User: The target is a META domain-containing protein from Actinomycetota, possibly just one domain: MRKIVLSVIASAALFLAGCTNPPVQSFEGKWLLTSATDAQGTWADGVVGATLVTIEDDHISGQICNNWGGDIAITGSTVVVGSLYSTKMACDKPDGIMDLEMRFLDDLSLVTSIELVDGTLHLSGGPVDLEFVSDPTS
The starting nanobody is: QVQLQESGGGLVQAGGSLRLSCAVSGISGIPTHSYWYRQAPGKQRELVAIILISGKALYADSAKGRFTISRDNTKNTVYLQMDNLKPEDTAVYYCNALYSNEFYWGQGTQVTVSS

This is the structural model for those sequences.
Amino acid sequence: MRKIVLSVIASAALFLAGCTNPPVQSFEGKWLLTSATDAQGTWADGVVGATLVTIEDDHISGQICNNWGGDIAITGSTVVVGSLYSTKMACDKPDGIMDLEMRFLDDLSLVTSIELVDGTLHLSGGPVDLEFVSDPTS
Amino acid sequence: QVQLQESGGGLVQAGGSLRLSCAVSGISGIPTHSYWYRQAPGKQRELVAIILISGKALYADSAKGRFTISRDNTKNTVYLQMDNLKPEDTAVYYCNALYSNEFYWGQGTQVTVSS
């Protein structure tokens, strides 16, 4: 009785055709408002020095007169802006800062899209279009 | 290495004009955005003007109507034309460039406006 055991080691080279995910676009950072348009028209077209926005850890925040913020959820170019909170200070300088704050936060609450194009951050939704540039001082 | 060099600062009487230059070297192409900031003694650094990669110019309220930002892409140089200067414009002026998702600062140039 001769048992011949042929062990054929078939080396299957597993070629993992992995789906490479596209690079995740990061919107985190500090952002200066440079343009703002809503249903009532363009109300900022320049540097709005009091409007510095921070995006970090699924949160958007800043200070115009008041400290304000809220949670955000980003999926691709879609953003859901949660309820925005604000402190309750009154400011009289610069002139119009309280009206600017109210209009900015109302517009931000309507945002549904987020894109970064050539170093310009775009937040948009319906008639709202907010444009920002990166803040180098931070 | 990316370098920004400001020039054109100096002493000027109120109502006068200066042109600042910011020469950018060590990059391919042009910056994504270029900025002018200023810092007066005892004050925080403040934004003066921005020129976007598109060539769109944006100004702080203190600069509107008096200052003009421009760019010469062949020299890779950004300019700030400052007209009708006031003593309140006295500051160190800094250029800054956004390039490859990083910020680069110049050393600054002093502008002094006498009354």
How does it sit?

Model: Counting sequentially along each chain, without antibody numbering, binder Y35, Y37, N96, F103 and W105 gather around target P136. Binder T32, H33 and I53 meet target D118, while CDR2 reaches target T34 and D45 to V47. All structures and binding effects here are model predictions, which experiments might contradict.

User: Does the first round improve or spoil binding: Y to W at position 35, L to W at 52, I to H at 53 and N to I at 96?

Model: It is predicted to spoil it, leaving no reliable pose. Binder Y35 normally hydrogen-bonds to the backbone of target S134. Tryptophan may fit poorly there, but four swaps share the blame.

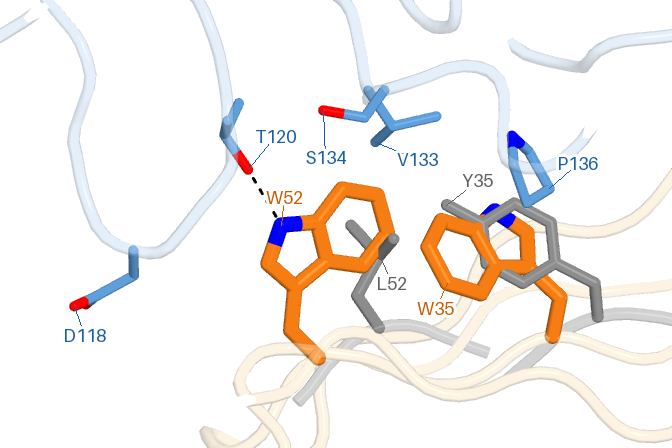
Y to W at 35 and L to W at 52 near target V133, S134 and P136, with old side chains gray, new ones orange and target residues blue. Throughout, dashed lines are the polar contacts of just the one model drawn; the text goes by what most predictions agree on, which may be fewer bonds.

User: Consider I to T at position 30, T to S at 32, L to A at 98 and F to H at 103. Is binding raised, lowered or preserved?

Model: Roughly preserved, in the model. Binder H103 gains a hydrogen bond to target S134 and keeps target P136, but contacts with target D118 and D135 thin out. These changes may cancel.

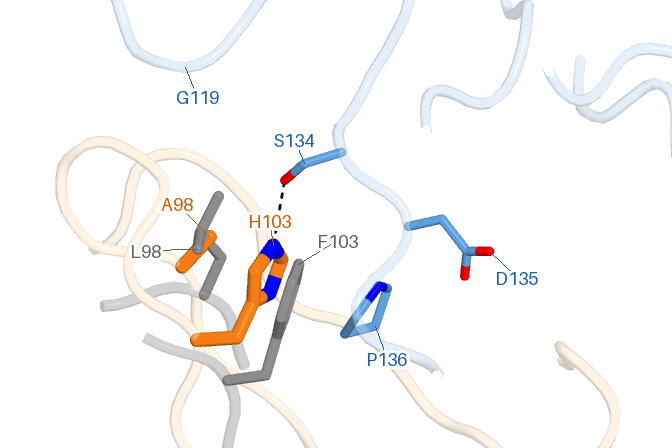
F to H at 103 and L to A at 98 near target G119, S134 and P136.

User: Imagine T to Y at position 32, K to G at 56, L to E at 58 and N to S at 96. How does affinity compare?

Model: Predicted affinity is lower, and placement becomes uncertain. Removing binder K56 forfeits a salt bridge to target D45, and E58 brings negative charge near that aspartate. Either could contribute.

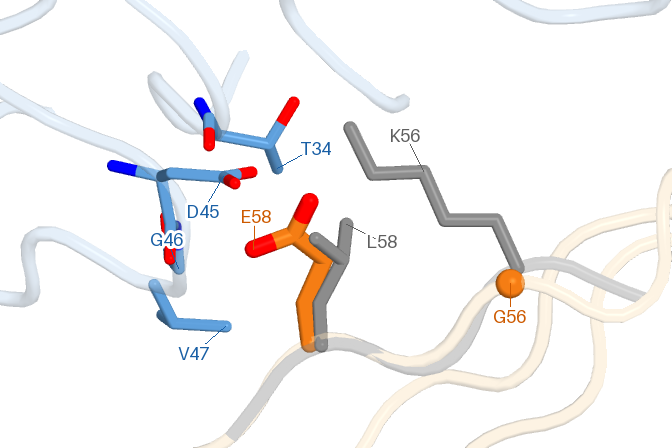
L to E at 58 and K to G at 56, overlaid on the earlier pose near target T34 and D45.

User: Good or bad for binding: H to Q at position 33 with L to V at 58?

Model: Good, by prediction, so this becomes the working design. Binder Q33 keeps the hydrogen bond to target G119's backbone, and V58 still rests against target T34 and G46. Binder K56 switches from target D45 to E131, and binder I50 from target V47 to V133. The slimmer pair may seat better, though neither swap is isolated.

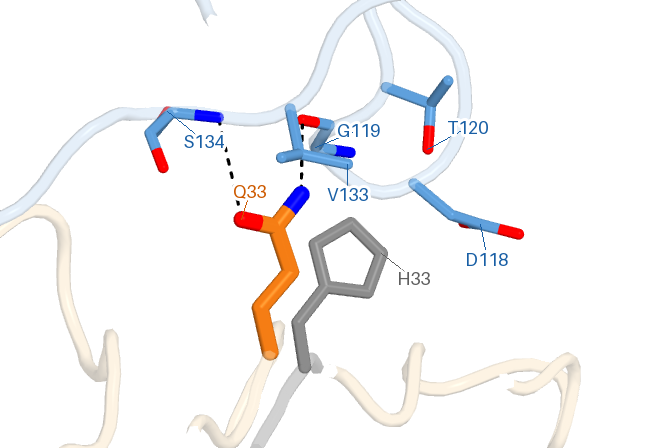
H to Q at 33 near target G119, T120 and V133.

User: Do L to K at position 52, V to R at 58, Y to A at 59 and F to L at 103 push affinity up or down?

Model: Far down, the model says, with no convincing pose. Arginine may overcrowd binder V58's spot against target T34 and G46, while leucine removes the ring lying on target S134 to P136.

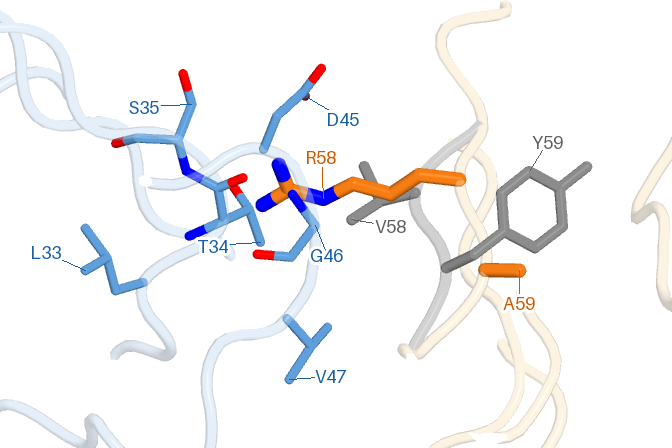
V to R at 58 and Y to A at 59, overlaid on the earlier pose near target T34, G46 and V47.

User: Does L to I at position 98 improve or spoil binding?

Model: It is expected to spoil it. Both side chains merely graze target S134, so the contacts don't explain the drop.

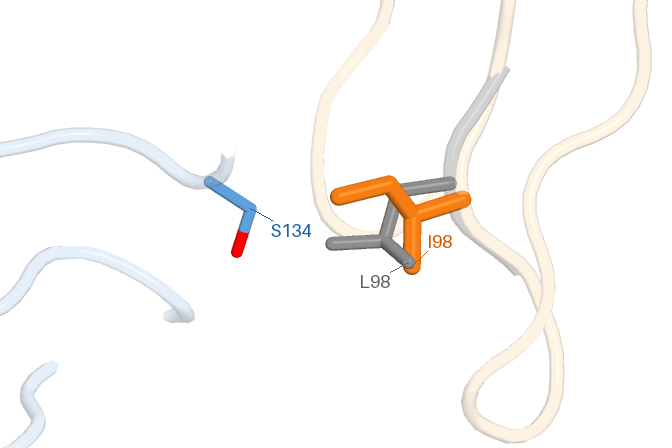
L to I at 98 beside target S134.

User: Consider Q to Y at position 33. What happens to binding?

Model: This lowers predicted binding sharply, and no dependable pose remains. Binder Q33 fits between target G119 and V133, where a long, rigid tyrosine probably lacks room.

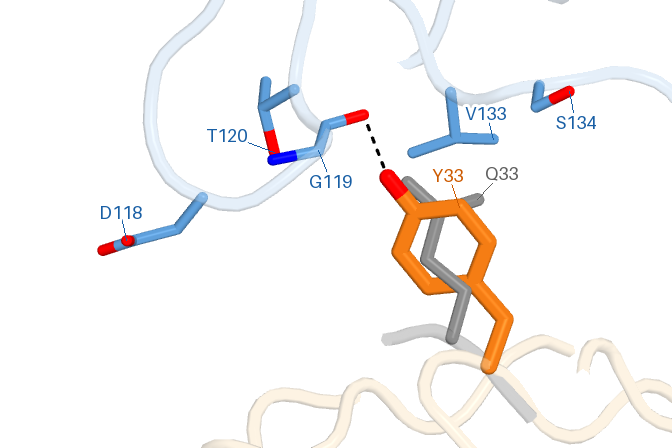
Q to Y at 33 near target G119 and V133.

User: Imagine changing only L to I at position 52. How does affinity compare?

Model: Computed affinity is comparable, so the working design stays. Both residues brush target T120 and V133, and isoleucine adds only a faint touch on target D118.

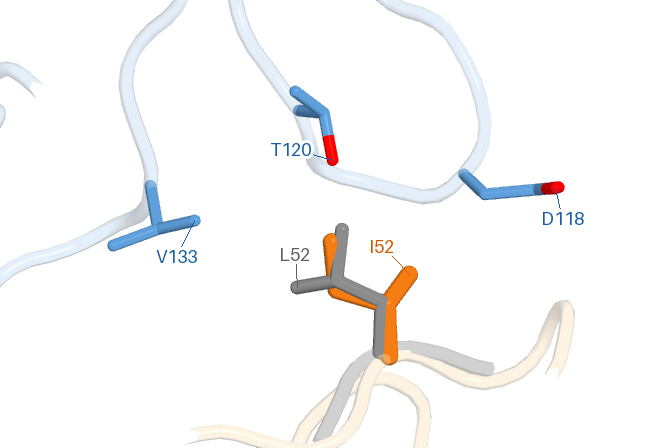
L to I at 52 near target D118, T120 and V133.

User: Good or bad: I to K at position 53?

Model: Good in the prediction, and it is carried forward. Binder I53 lies against target D118, whereas lysine holds no steady contact. Its positive charge may suit this acidic surface from a distance. Elsewhere, binder K56 regains target D45, binder L47 shifts from target V47 to V48, and binder Y59 loses its backbone bond to target V47.

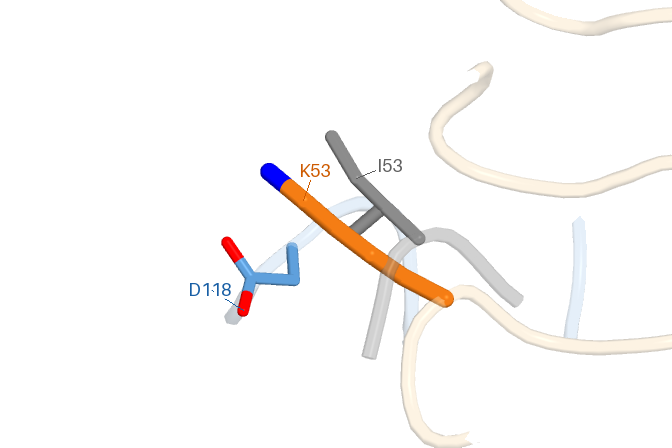
I to K at 53 near target D118.

User: Up or down with Q to F at position 33, V to Y at 58 and F to H at 103?

Model: Steeply down, as modelled. Binder F33 cannot make glutamine's hydrogen bonds to target G119 and T120. Binder Y58 loses target G46 and V47, and neighbouring Y59 loses the backbone bonds it has since formed with target G46 and V48. Bulk at 33 and 58 plausibly outweighs binder H103's bond to target S134.

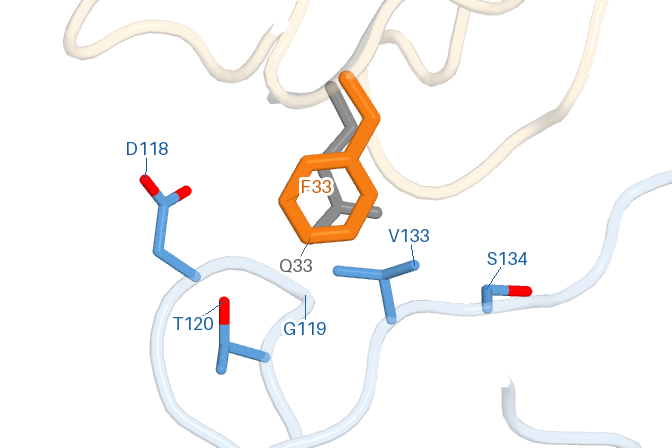
Q to F at 33 near target G119, T120 and V133.

User: Does N to I at position 96 with F to L at 103 improve or spoil binding?

Model: The pair spoils predicted binding. Both still touch target P136, but binder L103 gives up target S134 and D135, and binder Y37 loses a hydrogen bond to that aspartate. Aliphatic side chains seem a poor match for the proline's polar neighbours.

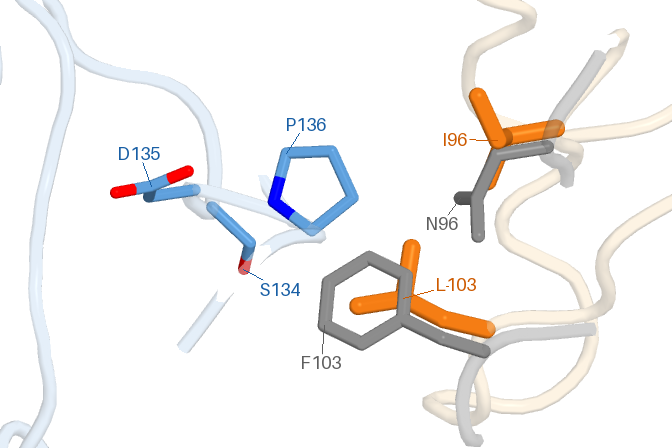
F to L at 103 and N to I at 96 near target S134, D135 and P136.

User: Consider Y to L at position 35, Y to T at 59, N to R at 96 and F to Y at 103. Is binding raised or lowered?

Model: Greatly lowered in the model, which cannot place the binder with confidence. Three swaps disturb the cluster around target P136, and leucine cannot supply binder Y35's hydrogen bond to target S134. Binder Y59 bonds through its backbone, so threonine's part is unclear.

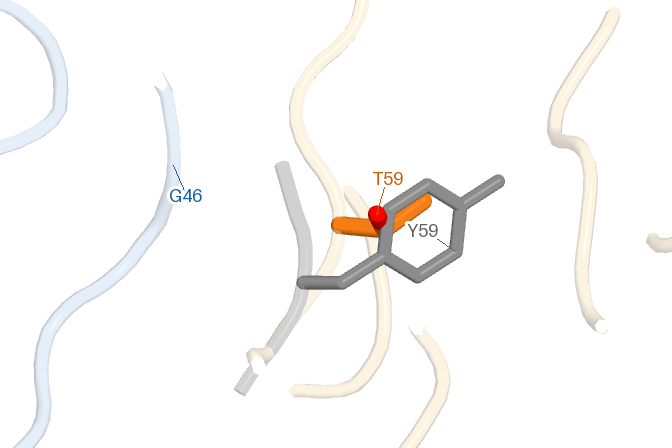
Y to T at 59 near target G46.

User: Imagine T to I at position 32, Q to I at 33, I to D at 50 and F to R at 103. How does affinity compare?

Model: It is predicted to be much lower, without a trustworthy pose. Isoleucine removes binder Q33's polar tip from target G119 and T120, and binder D50 puts charge near target V48 and V133. Both are plausible costs.

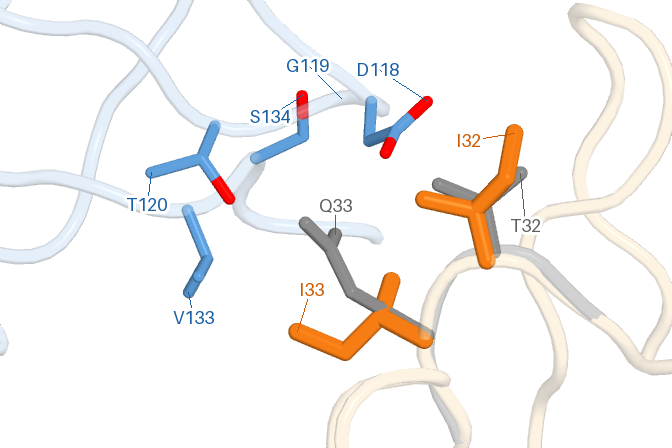
Q to I at 33 and T to I at 32, overlaid on the earlier pose near target D118 and G119.

User: Good or bad: Y to I at position 35, K to D at 56, N to L at 96 and F to L at 103?

Model: Very bad for modelled binding, and no clear pose emerges. Two rings leave target P136, and binder D56 would likely repel target D45 and E131, both salt-bridge partners of the lysine.

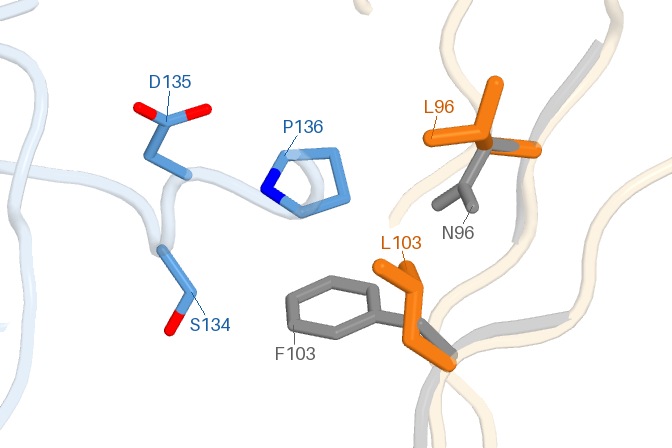
F to L at 103 and N to L at 96, overlaid on the earlier pose near target S134 to P136.

User: Up or down with T to D at position 32, S to R at 100, N to S at 101 and F to H at 103?

Model: Predicted affinity goes up, and all four join the working design. Binder H103 hydrogen-bonds to target S134 while staying on target P136, though histidine brought no gain in earlier combinations. Binder D32 sits against target D118 despite their like charges, and R100 and S101 make no lasting contact, so the cause is uncertain.

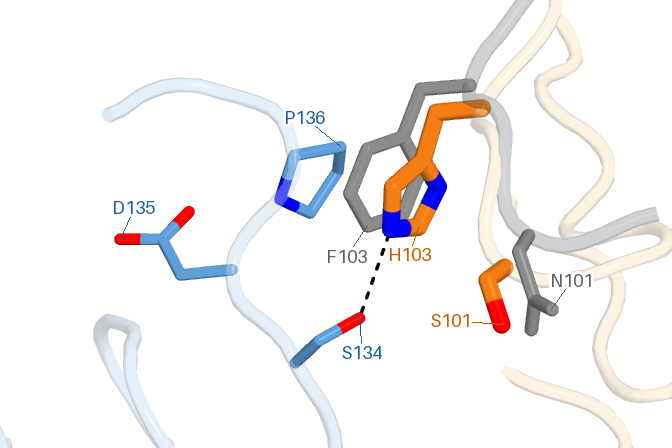
F to H at 103 and N to S at 101, with target S134, D135 and P136.

User: Does S to T at position 34 improve or spoil binding?

Model: Neither, it seems from the prediction, and it is not kept. This binder position has no stable target contact with either residue.

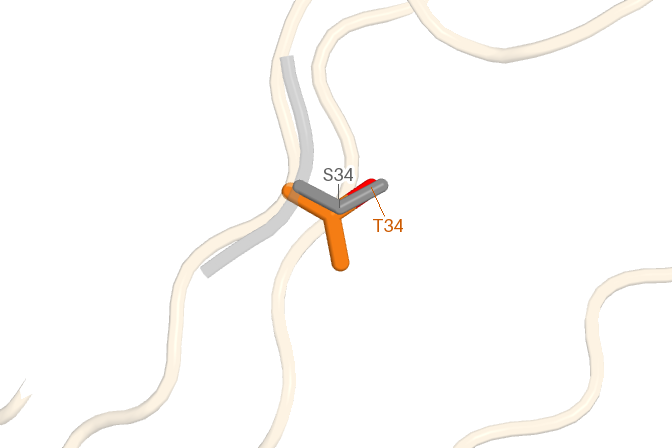
S to T at 34, with no target residue close enough to draw.

User: Consider Q to R at position 33. What happens to binding?

Model: Computed binding falls steeply, and the pose becomes unreliable. Despite target D118 nearby, arginine is probably too long for glutamine's space beside target G119, T120 and V133.

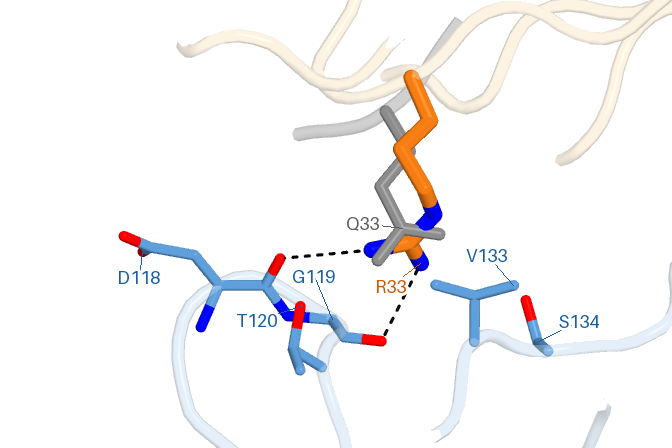
Q to R at 33 near target D118, G119 and V133.

User: Imagine S to T at position 34, L to N at 98 and Y to I at 99. How does affinity compare?

Model: Predicted affinity is much higher, and all three are kept. Binder N98 only skims target G119 and S134, and the other two make no steady contact. Binder D32 gains target G119 and binder Y35 gains target V133, while binder Q33 loses its bonds to target G119 and T120. The swap at 34 was neutral alone, so CDR3 may be settling differently, but that is an inference.

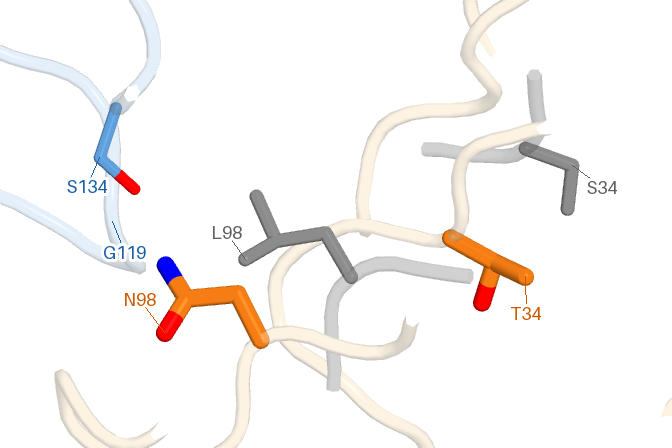
L to N at 98 and S to T at 34, with target G119 and S134.

User: Which design is best overall?

Model: That one, which is predicted to bind far better than the start, with a confident interface: QVQLQESGGGLVQAGGSLRLSCAVSGISGIPDQTYWYRQAPGKQRELVAIILKSGKAVYADSAKGRFTISRDNTKNTVYLQMDNLKPEDTAVYYCNANIRSEHYWGQGTQVTVSS

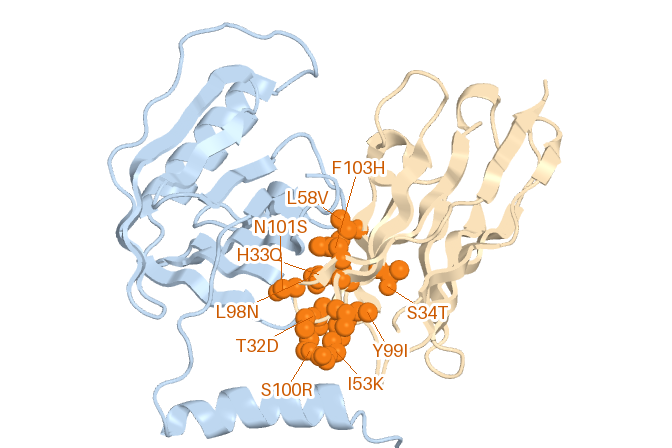
The final complex, with the target pale blue, the binder pale orange and changed side chains as orange spheres.

User: What does this target want from a binder?

Model: The predictions favor rings around target P136: binder Y35, Y37, W105 and histidine or phenylalanine at 103, alongside N96. Y35 and H103 also hydrogen-bond to target S134. Every variant replacing binder Y35 or N96 fares worse, although always with other swaps.

Binder position 33, against target D118, G119 and V133, favors a modest polar side chain such as glutamine. Tyrosine or arginine alone is very costly there. CDR2 does best with lysines at 53 and 56 facing target aspartates, and a compact valine at 58 beside Y59's backbone bonds to target G46 and V48. The predictions argue against bulk or charge at 58, losing K56, and leucine at 103.